Engineer: The target is a DNA-binding CsgD family transcriptional regulator from Sphingomonas: MGMGDASPHPRDDNALTEREKTTLRLLLAGHDAKSIARELELSVHTVNERLRDARRKLGVASSREAARRLAAS

The starting binder is a nanobody: EVQLVESGGGLVQAGESLRLSCAASGSDYDFITMGWYRQPPGKQREGVAAIILGISKEYAESVKGRFAISKANAKNTVYLQMNSLRPEDTAVYYCKVSRGGVRYWGQGTQVTVSS

The predicted pose of the binder on its target:
């Protein structure tokens, strides 16, 4: 089930997309990229792209740190 | 063995609303993904709405602003509120739940929207 950003406003290029948030929440819940791919019916490549983009947007080197920052906000 | 019981389908006129529900039984654990798919007449099954981890919601573009997905706390029950129904929403609607890559489908409930 692939959905775009539901907001009608102009995008903030540094804002996490809903798909990136979902991926990070699953990571924090204990899933790895392979498990996330299986759960969301995506390729591992797509999951890794989302995690890379999330790390870039949050300015962190680790996907788990990105997930923790999302959970703290 | 997980069983899904769907309800709430029926025949309505365009512009009316329906609320679908799907109750999952036979499991003590929460599902990671719960959602709704539909199969219009003569077409392939397509995704409609999903709720992931009980909080992240995704919708097909064709239903955004008209449909709302929600989950009942502690019941493994998912709802689809369908407002402003159109004839093109006519389809068999299926509940789907999943955890750990294991997926369960409901039997489907018919929604028919006449003009």
């Amino acid at each position: 089930m692939g959905m775009g950003d539901a907001s009608p406003h102009p995008r903030d290029d540094n804002a996490l997309t809903e798909r990136e948030k979902t991926t990070l929440r699953l990571l924090l819940a204990g899933h790895d990229a392979k498990s996330i791919a299986r759960e969301l019916e995506l390729s591992v490549h797509t999951v890794n792209e989302r995690l890379r983009d999330a790390r870039r947007k949050l300015g962190v080197a680790s996907s788990r740190e990105a997930a923790r920052r999302l959970a703290a906000s | 063995e997980v069983q899904l019981v769907e309800s709430g389908g029926g025949l309505v006129q365009a512009g009316e609303s329906l609320r679908l529900s799907c109750a999952a039984s036979g499991s003590d654990y929460d599902f990671i993904t719960m959602g709704w798919y539909r199969q219009p007449p003569g077409k392939q099954r397509e995704g409609v709405a999903a709720i992931i981890l009980g909080i992240s919601k995704e919708y097909a573009e064709s239903v955004k602003g008209r449909f709302a997905i929600s989950k009942a706390n502690a019941k493994n029950t998912v709802y689809l509120q369908m407002n402003s129904l159109r004839p093109e929403d006519t389809a068999v609607y299926y509940c789907k739940v999943s955890r750990g890559g294991v997926r369960y489908w409901g039997q489907g409930t018919q929604v028919t929207v006449s003009s």

Where do they meet?

Analyst: At a mostly helical site. The binder's CDR2 residues Ile52, Leu53, Ile55 and Ser56 cover target Thr22, Arg25 and Leu26. CDR1's Ile32 rests against target Glu39, which hydrogen-bonds to CDR3, while CDR3's Lys96 and Arg103 form salt bridges with target Glu41. Numbering is sequential along each chain, not an antibody scheme. All structures and outcomes here are computed, not measured.

Engineer: Does Ala50Val with Arg103Phe make the binder less effective?

Analyst: No, it is predicted to be more effective, and becomes the current lead. Phe103 trades the salt bridge for packing against target Glu39 and Glu41, and binder Glu58 gains a salt bridge to target Arg19. Position 50 in CDR2 makes no steady contact either way. Neither substitution can take sole credit.

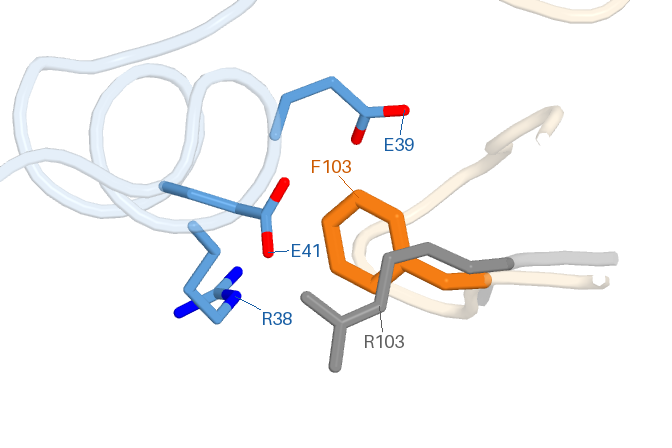
Arg103Phe beside target Arg38, Glu39 and Glu41, with the old side chain gray, the new one orange and target residues blue. Only one of the repeated predictions is pictured each time, with dashes for its possible hydrogen bonds; the discussion ignores those that don't recur across predictions.

Engineer: How do Ile55Gly and Phe103Pro change binding?

Analyst: They erode predicted binding severely. The old side chains packed against target Arg25, Glu39 and Glu41, and this candidate has no reliable pose. Glycine removes a side chain and proline constrains the backbone, so either could contribute.

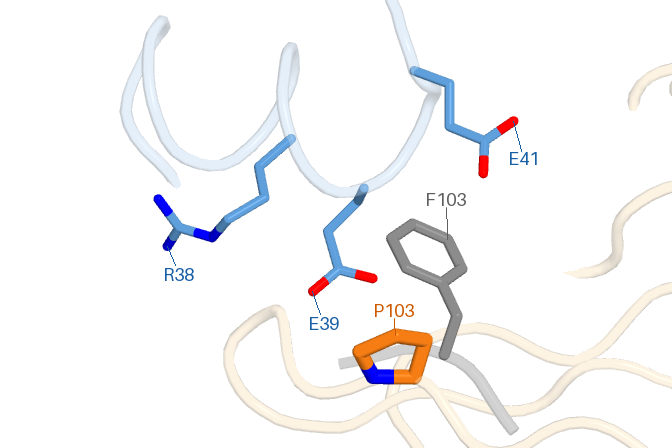
Phe103Pro beside target Arg38, Glu39 and Glu41.

Engineer: Does Phe103Thr impair binding?

Analyst: Yes, predicted binding is impaired. Threonine only grazes target Glu41, and binder Ser98 and Gly101 lose their hydrogen bonds to target Glu39. A short side chain probably cannot cover the surface the ring does.

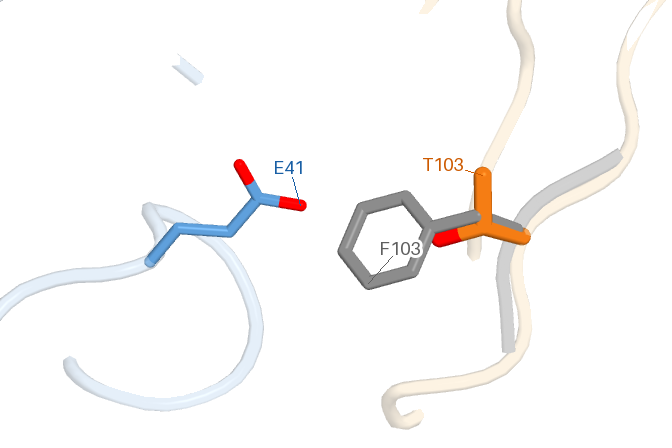
Phe103Thr near target Glu41, with the old binder laid onto the new pose.

Engineer: How would a candidate carrying Ile55Val and Ser56Gly fare?

Analyst: Likely on par with the current lead, which stays. Valine still packs against target Arg25, while glycine gives up serine's hydrogen bonds to target Thr22 and Arg25. Those bonds seem dispensable, at least in this pairing.

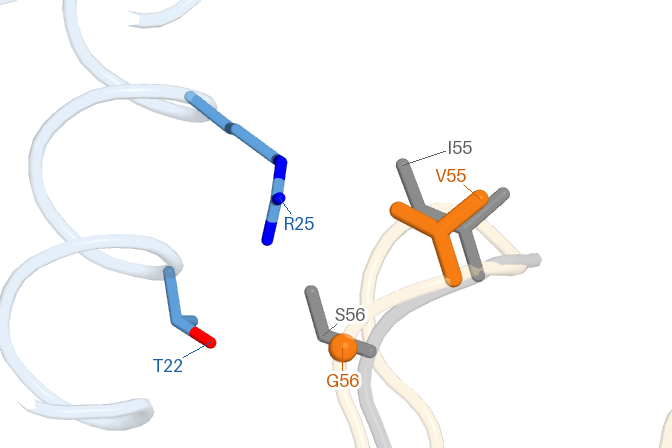
Ser56Gly and Ile55Val beside target Thr22 and Arg25.

Engineer: What consequence does Ser98Gly have?

Analyst: Predicted binding becomes stronger, making this the current lead. Position 98 in CDR3 loses its hydrogen bond to target Glu39, and binder Gly101 and Phe103 lose their contacts with that residue too. These losses don't explain the gain, though glycine may let the loop settle more comfortably.

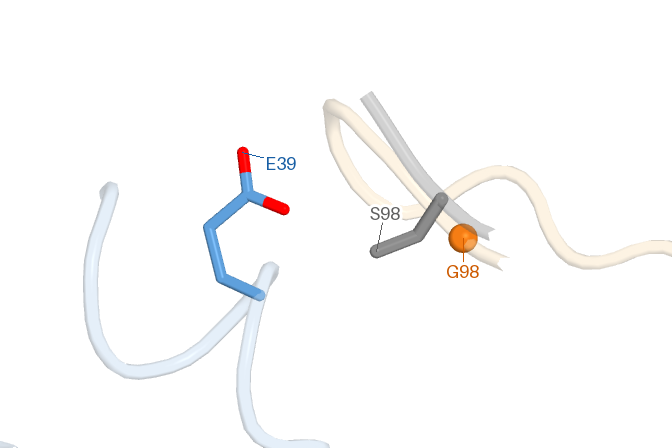
Ser98Gly beside target Glu39.

Engineer: Do Ser56Gly, Gly98Met and Phe103Asn make the binder less effective?

Analyst: Yes, far less effective in the prediction, with no dependable pose. They remove the hydroxyl that bonds to target Thr22 and Arg25, add bulk near target Glu39 and take the ring off target Glu41. Their effects can't be separated.

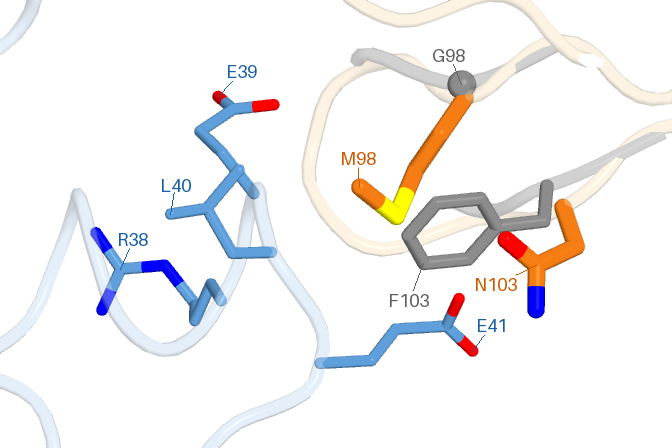
Phe103Asn and Gly98Met laid onto the earlier design's pose, near target Arg38, Glu39, Leu40 and Glu41.

Engineer: What do Ile32Val, Val50Ala and Phe103Lys do to binding?

Analyst: They are expected to erode it sharply, and no convincing pose emerges. Shortening Ile32 may cost packing on target Glu39. Lysine could complement target Glu41 in charge, but lacks the flat face phenylalanine lays against it.

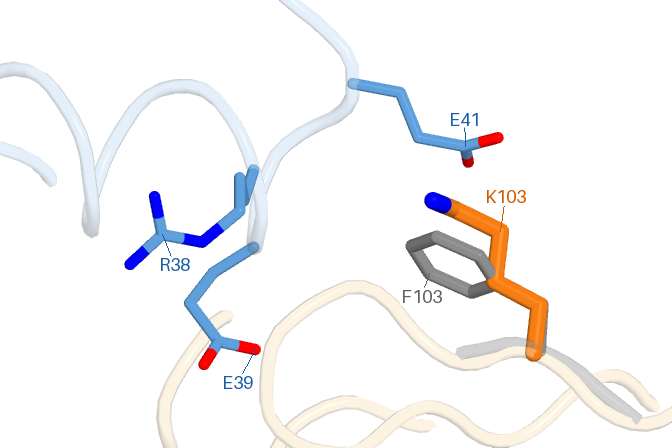
Phe103Lys laid onto the earlier design's pose, near target Arg38, Glu39 and Glu41.

Engineer: Does Lys96Tyr impair binding?

Analyst: Yes, predicted binding is greatly impaired. The salt bridge to target Glu41 disappears, and tyrosine finds no lasting contact. Because this substitution comes alone, it strongly suggests that the charge pair matters.

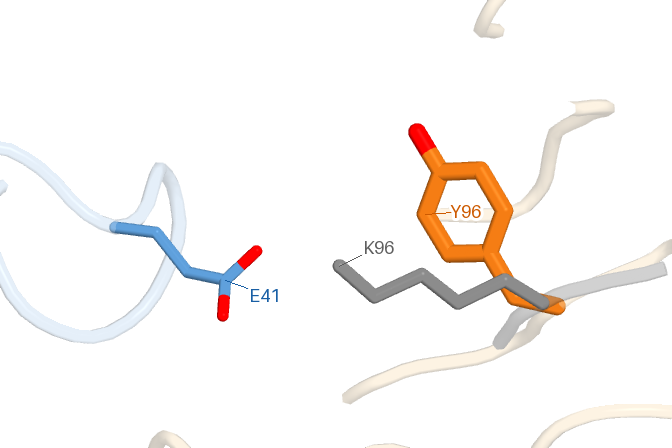
Lys96Tyr beside target Glu41.

Engineer: How would the binder fare with Lys96His, Gly100Arg and Phe103Arg?

Analyst: Likely far worse than the current lead, and its placement is uncertain. Histidine, shorter and mostly neutral, is probably a poor replacement for lysine opposite target Glu41. The candidate also loses the ring there and replaces a glycine whose backbone bonds to target Glu39.

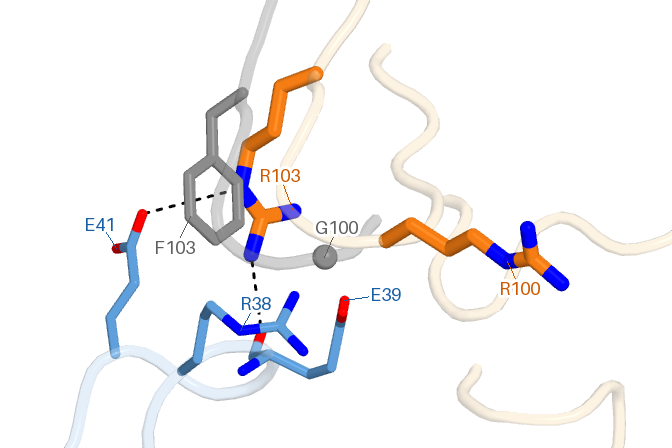
Phe103Arg and Gly100Arg beside target Arg38, Glu39 and Glu41.

Engineer: What follows from Ile52Trp with Ser56Gly?

Analyst: Modelled binding becomes much weaker, without a trustworthy pose. Ile52 fits against target Thr22 and Leu40, where tryptophan may be too large. Ser56Gly was tolerated in an earlier pairing, which points toward the tryptophan without isolating it.

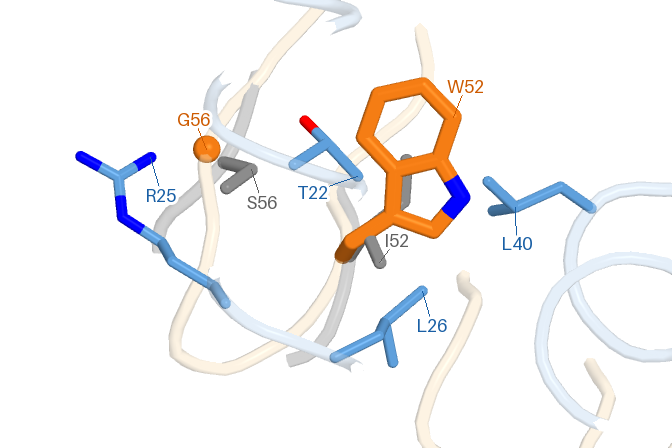
Ile52Trp and Ser56Gly laid onto the earlier design's pose, near target Thr22, Arg25, Leu26 and Leu40.

Engineer: Does Ser56Glu render the binder less effective?

Analyst: Yes, it is predicted to be far less effective. Glutamate loses the hydrogen bonds to target Thr22 and Arg25 and only brushes target Glu18 and Thr22. Since glycine could forgo those bonds, the likelier trouble is extra size or repulsion from Glu18.

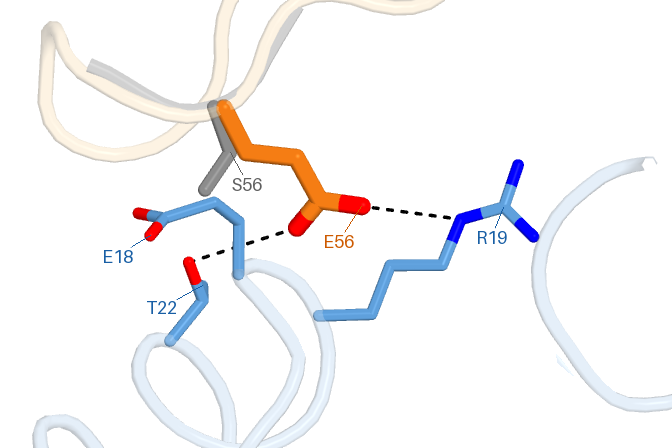
Ser56Glu near target Glu18, Arg19 and Thr22, with the old binder laid onto the new pose.

Engineer: How do Ile32Tyr, Arg99Lys and Phe103Arg change binding?

Analyst: They erode computed binding heavily, leaving no credible pose. Binder Arg99 only skimmed target Glu39, so disturbing the packing of Ile32 on that residue, or of Phe103 on target Glu41, seems the more plausible cause.

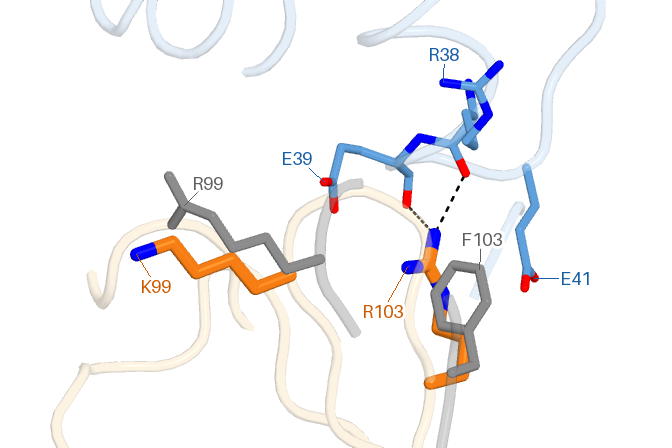
Phe103Arg and Arg99Lys beside target Arg38, Glu39 and Glu41.

Engineer: Does Gly100His impair binding?

Analyst: Yes, modelled binding is impaired. The backbone hydrogen bond to target Glu39 survives, so the contacts don't account for it. This part of CDR3 may prefer glycine's conformational freedom.

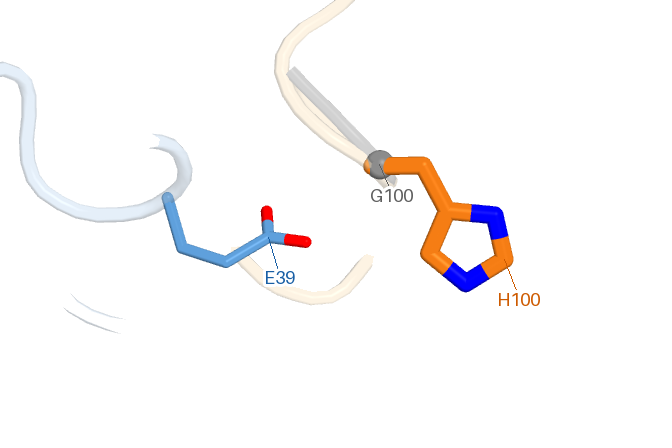
Gly100His near target Glu39, with the old binder laid onto the new pose.

Engineer: Were the binder to carry Ile52Val and Ser56Arg, how would it fare?

Analyst: Likely far worse than the current lead. Valine keeps the packing on target Thr22 and Leu40, but arginine trades serine's hydrogen bonds for packing on target Glu18. The binder shifts, bringing its Ile32 against target Leu26. With glutamate also faring poorly, position 56 may disfavor long side chains of either charge, though valine could contribute.

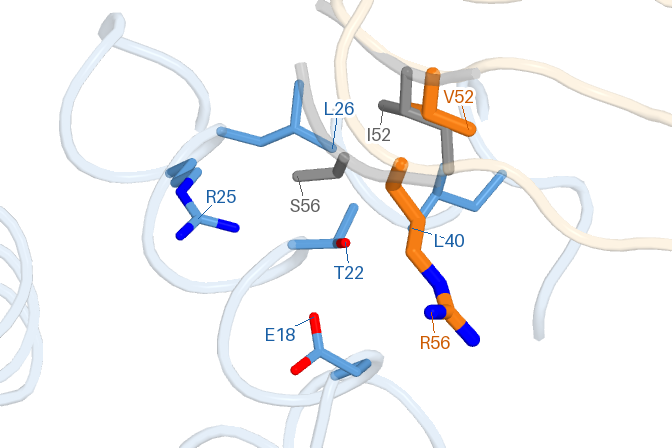
Ser56Arg and Ile52Val beside target Glu18, Thr22, Arg25, Leu26 and Leu40.

Engineer: What consequence do Tyr29Phe, Gly98Ser and Phe103Arg have?

Analyst: Predicted binding becomes much weaker. Arg103 regains its salt bridge to target Glu41, while binder positions 29 and 98 make no steady contact. Undoing the favorable Ser98Gly probably contributes, and the restored charge pair does not rescue the combination.

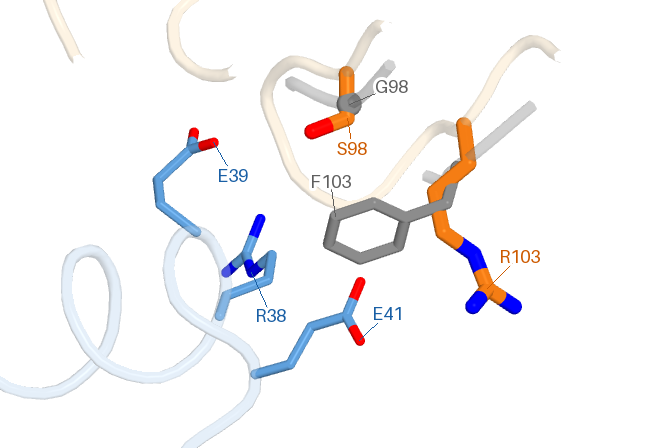
Phe103Arg and Gly98Ser beside target Arg38, Glu39 and Glu41.

Engineer: Do Asp30Glu, Val50Ala and Glu58Asp make the binder less effective?

Analyst: No, it is predicted to be more effective, and all three enter the current lead. Asp58 in CDR2 keeps the salt bridge to target Arg19, while binder positions 30 and 50 have no stable contact before or after. A shorter acid might hold that bridge with less flexibility, but the contacts don't identify which substitution helps.

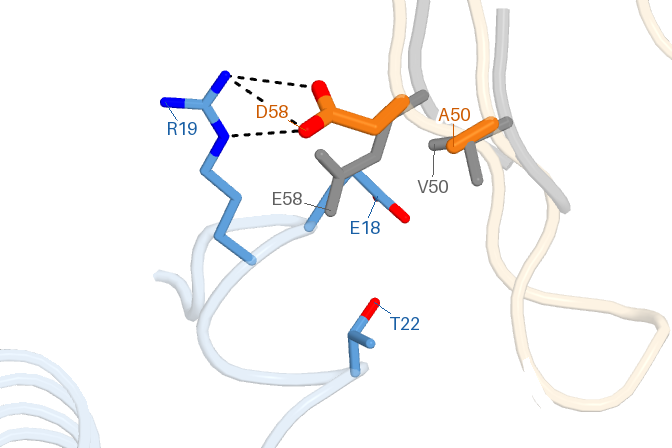
Glu58Asp and Val50Ala beside target Glu18, Arg19 and Thr22.

Engineer: How does Phe103Tyr change binding?

Analyst: It erodes predicted binding. Tyrosine still packs on target Glu41 and adds hydrogen bonds to the backbone of target Arg38 and Glu39. Binder Tyr37 and Ala50 also meet target Met1, and binder Asp58 meets target Met3. These additions don't explain the decline, although stripping water from the hydroxyl may cost more than its bonds return.

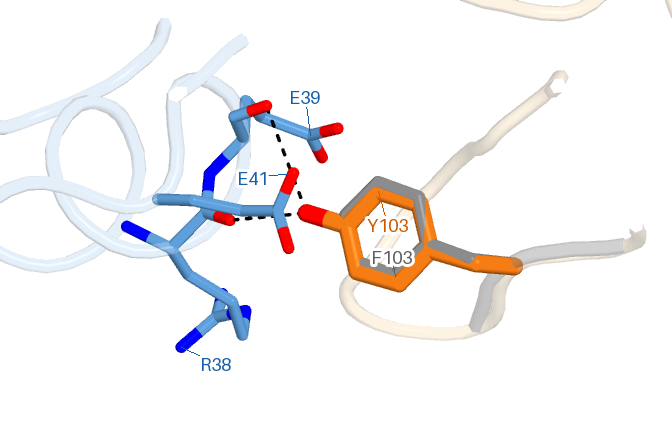
Phe103Tyr near target Arg38, Glu39 and Glu41, with the old binder laid onto the new pose.

Engineer: Which candidate is best overall?

Analyst: The one carrying Asp30Glu, Glu58Asp, Ser98Gly and Arg103Phe, with position 50 back at alanine. It is predicted to bind far better than the start, with moderate confidence in its interface. Its sequence is: EVQLVESGGGLVQAGESLRLSCAASGSDYEFITMGWYRQPPGKQREGVAAIILGISKDYAESVKGRFAISKANAKNTVYLQMNSLRPEDTAVYYCKVGRGGVFYWGQGTQVTVSS

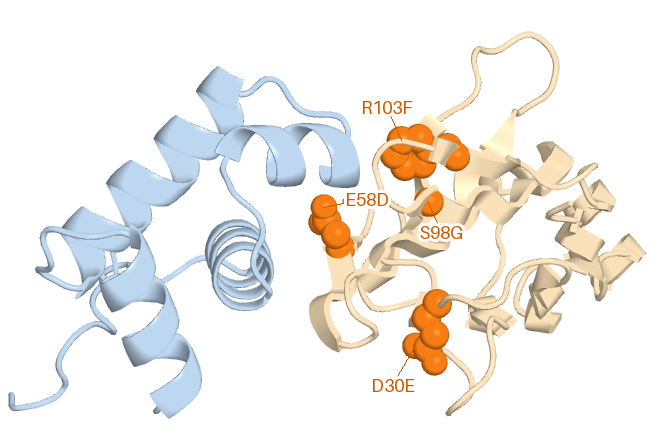
The final complex, with the target pale blue, the binder pale orange and side chains that differ from the start as orange spheres.

Engineer: What does this target want from a binder?

Analyst: The predictions favor two charge pairs: binder Lys96 with target Glu41, and an acid at binder position 58 with target Arg19. Aliphatic side chains supply packing, with Ile52, Leu53 and Ile55 over target Thr22, Arg25, Leu26 and Leu40, and Ile32 on target Glu39. In the binder they also favor a small residue such as serine at 56, glycine at 98 and 100, and phenylalanine at 103 against target Glu41.

Single substitutions argue against tyrosine at 96, glutamate at 56, histidine at 100, and threonine or tyrosine at 103. Bulk at 32, 52 or 98 also looks unfavorable, though only in combinations. Extra hydrogen bonds alone are a poor guide to better predicted binding here.